The target is the bacterial transcriptional regulator MraZ: MKDSDPARNHHPPRGRLRRTAPQMFRGRYLHTIDAKNRMSLPAGFRAELQRRSEHPPILTNALHCLELHPFEDWERFEQQIVGIATIDPQAQALTRMLVSGAVECPIDKQGRILVPQILREYAGLERDVTVAGVGTKIELWNSARFEANLIQTQSRFEEMAKSLAAKLGS

The starting design is an 83-residue minibinder: SNEMLEAAVAVAKELLGASDDVVEALREVFEELKSEEDQALLARNFLKHLFRNKDLKVPEGLGSDESVKAYLEEEREKIRAAR

Co-folded model of the target and the binder:
């Protein structure tokens, strides 16, 4: 009877059903970004971002894509890594990359976001953008590059899955 | 194969104006792939988006693994002839 969805079960402790509990972002969607750097978000992703916070989501760069985070998730992450960065040079380098690239990214009334030109250039975003829900965050990819990454992962799937299963205690 | 990769790179760069960064992403993954089927799938999907990025009709030759090799060879020859 172990149900991993707390919304379906009452828990005796204070951790009862929470209407603000995060929902995972899932799915891959092909969208387009226009010459003025505007693009729509998938409706489900927009609804969850808006449900989670009155503040705009945070857009930042990652290695090969952009990441869009719910505001409060980003704040928690930001506080954690900034704290570590005071004494750890690797964390300092990551903080420089991730935090200095981060901007508030409001969703307009038409459900669109504005991607700053600097970030669009960083991620190499062309017209076709893959919007991928990857659990706690959303990724924005140049779609040609996303296809390459996905096919590469598919070609290594068994090796990676075996390695992951070992780490999770099988 | 090397021939398919170089043809895809030529189409991406010369015909579609892809940046060096985008072309390098194609090359890196292509060279890791072990099967020609995966290589064909990569070339087809990668180039399809590059055509769409330019608001160009995706060529029919990118529609299947069987046709993509011949399409790329033909386009590479057109590029060479135009130089």
């Amino acid at each position: 009877m172990k149900d991993s969805d707390p919304a379906r079960n009452h828990h005796p402790p204070r951790g009862r059903l929470r209407r603000t509990a995060p929902q995972m972002f899932r799915g891959r969607y092909l969208h387009t970004i226009d010459a003025k750097n505007r693009m729509s978000l998938p409706a489900g992703f927009r609804a969850e971002l808006q449900r989670r916070s009155e503040h705009p989501p945070i857009l930042t760069n990652a290695l090969h894509c952009l990441e869009l985070h719910p505001f409060e998730d980003w704040e928690r992450f930001e506080q954690q890594i900034v704290g570590i960065a005071t004494i750890d040079p690797q964390a300092q380098a990551l903080t420089r990359m991730l935090v200095s690239g981060a901007v508030e990214c409001p969703i307009d009334k038409q459900g669109r976001i504005l991607v700053p030109q600097i970030l669009r250039e960083y991620a190499g975003l062309e017209r076709d953008v893959t919007v991928a829900g990857v659990g706690t965050k959303i990724e924005l990819w140049n779609s040609a590059r996303f296809e390459a990454n996905l096919i590469q992962t598919q070609s290594r799937f068994e090796e990676m899955a075996k390695s992951l299963a070992a780490k999770l205690g099988s | 194969s090397n021939e398919m990769l170089e043809a895809a790179v030529a189409v991406a760069k010369e015909l579609l104006g892809a940046s060096d960064d985008v072309v390098e992403a194609l090359r890196e993954v292509f060279e890791e792939l072990k099967s020609e089927e995966d290589q064909a799938l990569l070339a087809r999907n990668f180039l399809k988006h590059l055509f769409r990025n330019k608001d160009l009709k995706v060529p029919e030759g990118l529609g299947s693994d069987e046709s993509v090799k011949a399409y790329l060879e033909e386009e590479r020859e057109k590029i060479r002839a135009a130089r």

The site centres on a target helix that presents A144, A148 and I151 among polar residues such as E147, Q152 and R156. Alongside lie the target's loop residues E126 and R127 and strand residues L30 and D128. The binder meets this surface with its second and third helices and nearby loops. Every structure and outcome here is computed, and none reflects a measurement of binding.

Q: Binder D38, in the third helix, only grazes target I151 and S155. What does D38F do?

A: The predicted effect is large and positive. F38 rests against target I151, Q154 and S155, and the ring probably covers the nonpolar I151 better than a short, charged side chain can. D38F is carried forward.

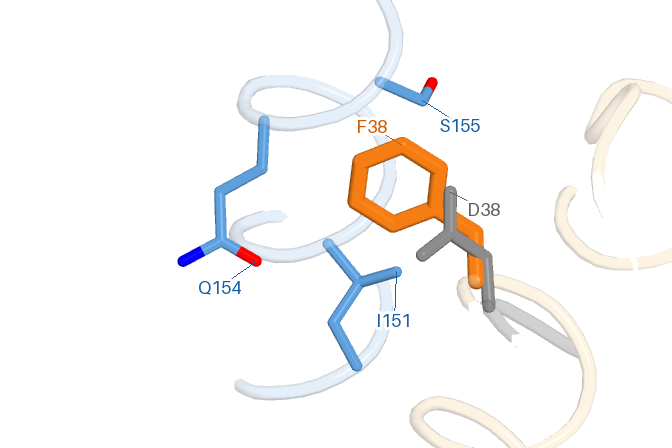
D38F beside target I151, Q154 and S155, with the old side chain gray, the new one orange and target residues blue. In every panel, a dashed line is a polar contact in that particular model; only those that persist from model to model count as bonds in the text.

Q: Binder R52 lies against target D128 and forms a salt bridge with it. It also makes a backbone hydrogen bond to target R127, whose like charge is close by. How does R52P compare with the best design so far?

A: Computed binding goes down sharply, and the binder cannot be placed reliably. Proline cannot form the salt bridge and may also distort the third helix.

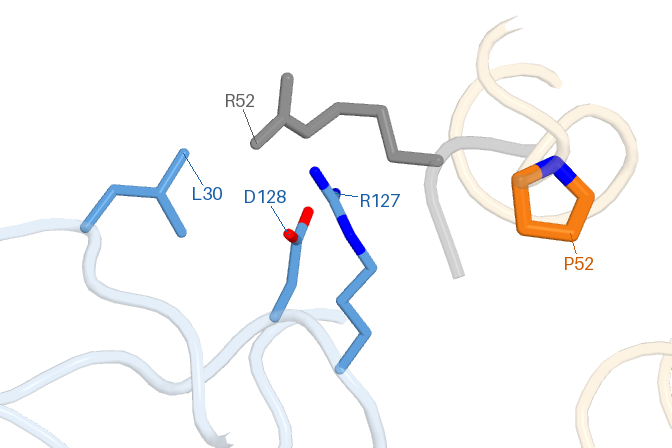
R52P overlaid on the earlier design's pose, with target L30, R127 and D128.

Q: Alanine suits a helix. What happens when R52A removes the charge next to target R127 and D128?

A: This substitution is also expected to hurt badly, and no dependable arrangement emerges. Helix distortion alone therefore seems an insufficient explanation. Pairing with D128 probably outweighs any repulsion from R127.

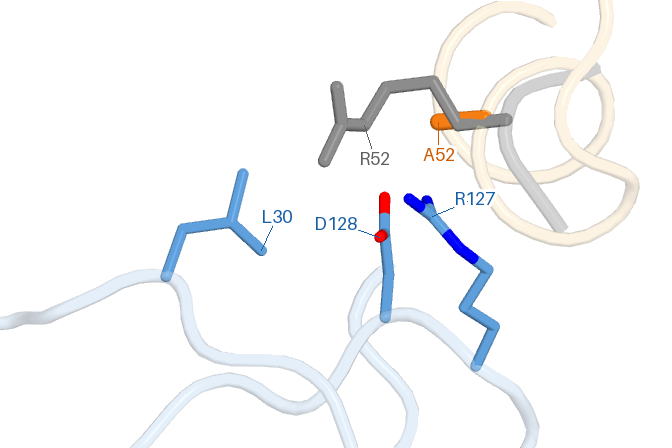
R52A superimposed on the earlier design's pose, near target L30, R127 and D128.

Q: Binder V29, in the second helix, sits against target A148 and Q152. How does V29Q fare?

A: The modelled interface deteriorates greatly, leaving the binder's position uncertain. A compact, nonpolar valine probably fits over A148 better than a longer, polar glutamine.

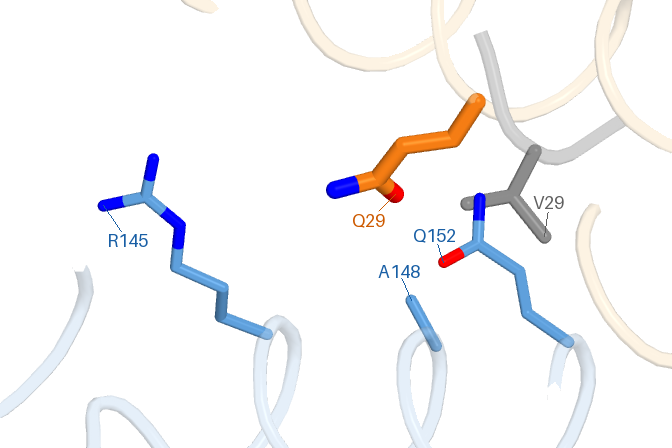
V29Q with target R145, A148 and Q152.

Q: Binder N45, in the third helix, leans on target E147. What follows from N45R?

A: Computed binding goes up. R45 keeps that contact and adds a salt bridge to E147, so complementary charge is the likely reason. Elsewhere, binder K34 now touches target E159. N45R joins D38F in the best design so far.

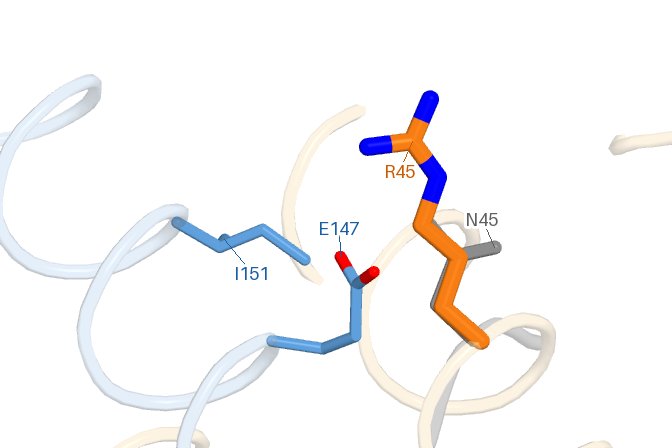
N45R beside target E147 and I151.

Q: Binder D55, in a loop, forms a salt bridge with target R127. Is D55I expected to help or hurt?

A: It is expected to hurt a great deal, and the variant has no trustworthy placement. Isoleucine cannot pair with R127, and losing the acid may leave the neighbouring positive charges of target R127 and binder R52 less well balanced.

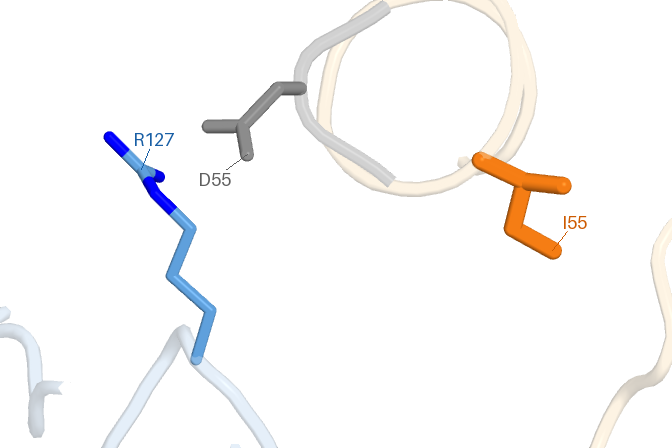
D55I laid over the earlier design's pose, with target R127.

Q: Binder H49, in the third helix, contacts target L30, S143 and A144 and hydrogen bonds to D128. What does H49R bring?

A: The predicted effect is strongly negative. R49 still touches S143 and A144 and gains a salt bridge with target E147, but gives up L30 and the bond to D128. Binder R45 reaches target I151, while binder R52 loses its packing and salt bridge with D128. The gains apparently cannot repay the losses around D128.

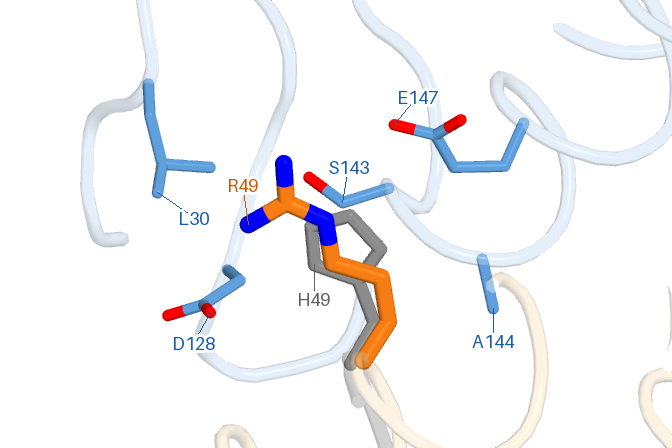
H49R among target L30, D128, S143, A144 and E147.

Q: Binder L42, also in the third helix, nestles against target A148 and I151. How does L42Y compare?

A: Computed binding drops steeply. Y42 touches the same residues, but binder A25, K34 and F46 lose contact with target R145, E159 and A148, respectively. The bulkier ring may prop the surfaces apart.

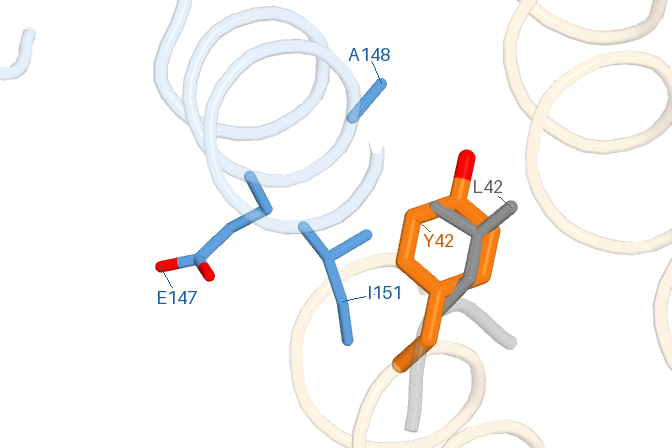
L42Y with target E147, A148 and I151.

Q: Methionine is long and flexible, like arginine, but uncharged. What does R52M do at the binder position that meets target R127 and D128?

A: The modelled interface deteriorates severely, with no reliable bound arrangement. Taken with proline and alanine, this suggests that position 52 needs arginine's charged tip for D128, and that length alone is insufficient.

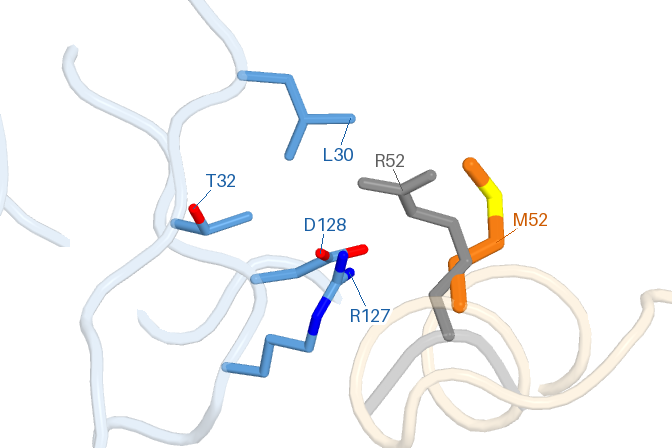
R52M overlaid on the earlier design's pose, with target L30, T32, R127 and D128.

Q: H49T puts a small polar side chain where the binder's histidine touches target L30, S143, A144 and D128. Which way does computed binding move?

A: It goes down by a wide margin. T49 retains S143 and A144 but loses L30 and the hydrogen bond to D128. Binder R52 also stops packing against D128, although binder R45 picks up target I151. Threonine, like arginine, seems unable to reproduce histidine's fit between the target's helix and strands.

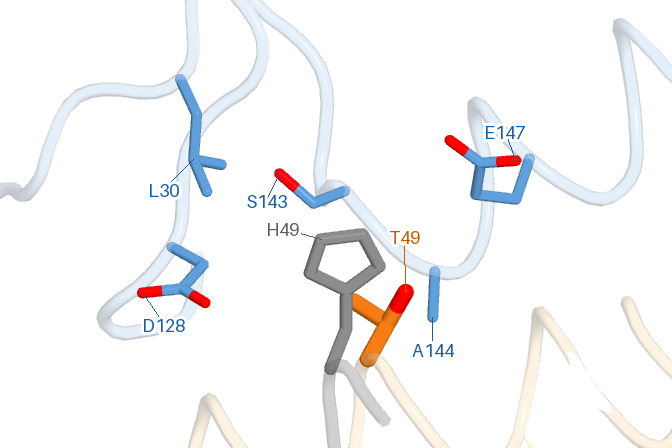
H49T near target L30, D128, S143, A144 and E147.

Q: Binder L50, in the third helix, makes only glancing contact with target E126 and A144. What comes of L50G?

A: A large negative effect is predicted. The binder sits differently, and G50 has no consistent contact with the target. Leucine's slight contacts do not explain this. It may support the binder's own fold, which flexible glycine could loosen.

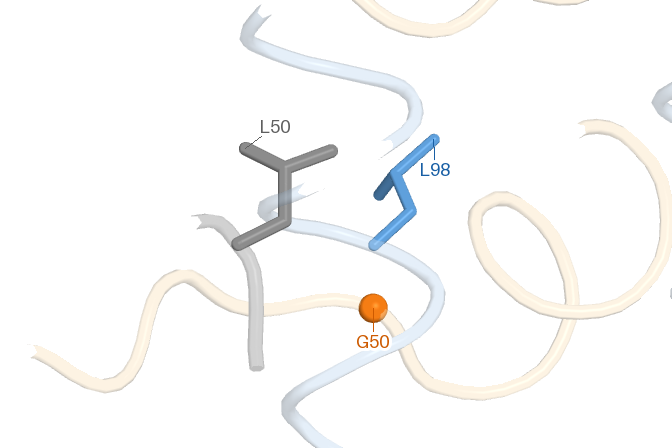
L50G with the old binder laid onto the new pose, showing target L98.

Q: Binder E32, in the second helix, rests on target Q152, hydrogen bonds to it and forms a salt bridge with target R156. What is expected of E32F?

A: It is expected to hurt greatly, and how the variant would dock is unclear. Phenylalanine offers neither the charge nor the hydrogen bond, which probably makes it a poor partner for this polar patch.

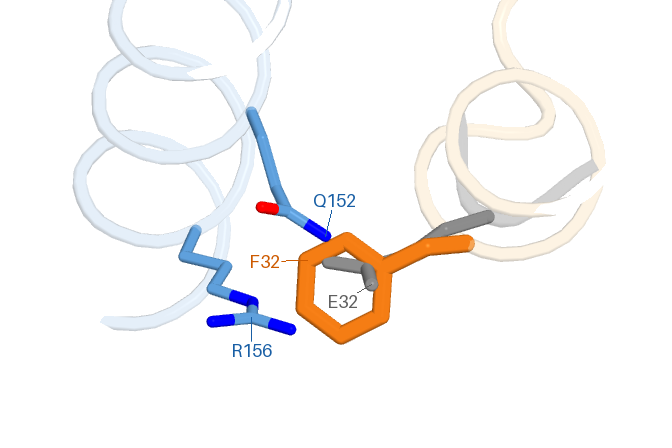
E32F superimposed on the earlier design's pose, with target Q152 and R156.

Q: Binder L33, in a loop, touches target I151. How does the modelled interface respond to L33F?

A: It deteriorates markedly, and no convincing placement is found. Both side chains are hydrophobic, so the ring's size or shape is the likelier difficulty.

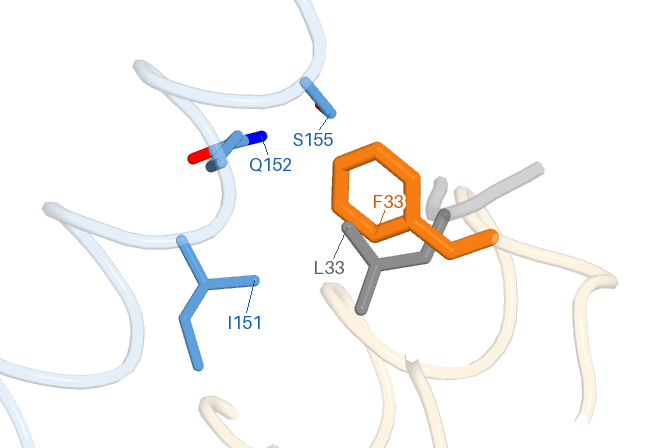
L33F beside target I151, Q152 and S155.

Q: H49Y exchanges one ring for another where the binder meets target L30, S143, A144 and D128. What is the predicted effect?

A: It is heavily negative, with a pose too uncertain to assign contacts. Tyrosine is larger and holds its polar group farther out. Together with arginine and threonine, it suggests that histidine's particular geometry matters for reaching both L30 and D128.

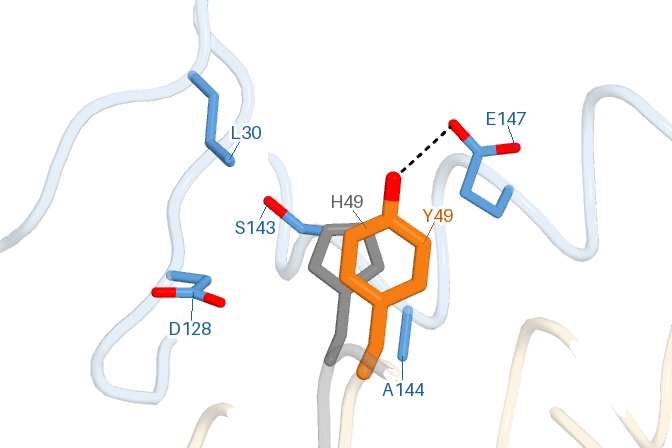
H49Y with target L30, D128, S143, A144 and E147.

Q: E32H keeps a polar side chain where the binder's glutamate engages target Q152 and R156. How does this variant fare?

A: Computed binding falls a long way. H32 merely brushes Q152, the hydrogen bond and salt bridge disappear, and binder A25 loses target R145. As with phenylalanine, the missing carboxylate is the likely cause.

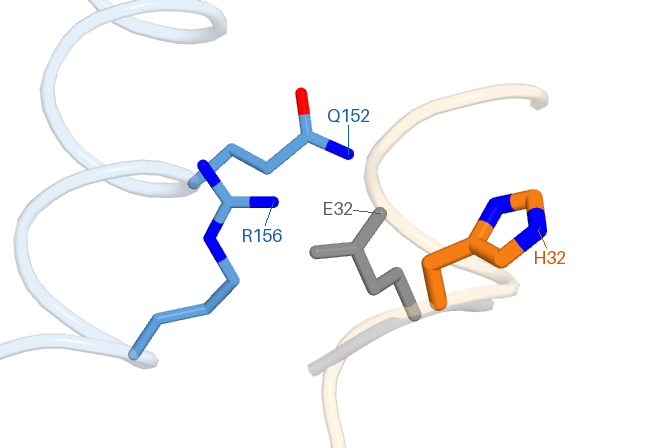
E32H beside target Q152 and R156.

The best design overall carries D38F and N45R, and its predicted binding is far better than that of the start: SNEMLEAAVAVAKELLGASDDVVEALREVFEELKSEEFQALLARRFLKHLFRNKDLKVPEGLGSDESVKAYLEEEREKIRAAR

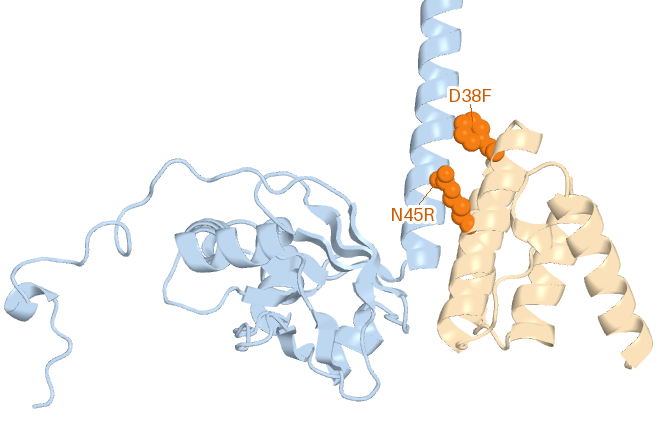
The whole final complex, with the target pale blue, the binder pale orange and the D38F and N45R side chains as orange spheres.

This interface is modelled with confidence. Along the target helix, the predictions favor moderately sized nonpolar side chains at binder V29, L33 and L42, which join L41 and F46 in covering target A144, A148 and I151. They favor an aromatic ring at binder position 38, which in the final model lies against target Q154, S155 and E158.

Around that patch, they favor matched charges: binder E32 with target R156, binder R45 with target E147, binder R52 with target D128, and binder D55 with target R127. Histidine is preferred at binder position 49, where it reaches target L30 and D128, and leucine over glycine at 50. They argue against removing those charges, putting glutamine at 29, or crowding 33 and 42 with aromatic rings.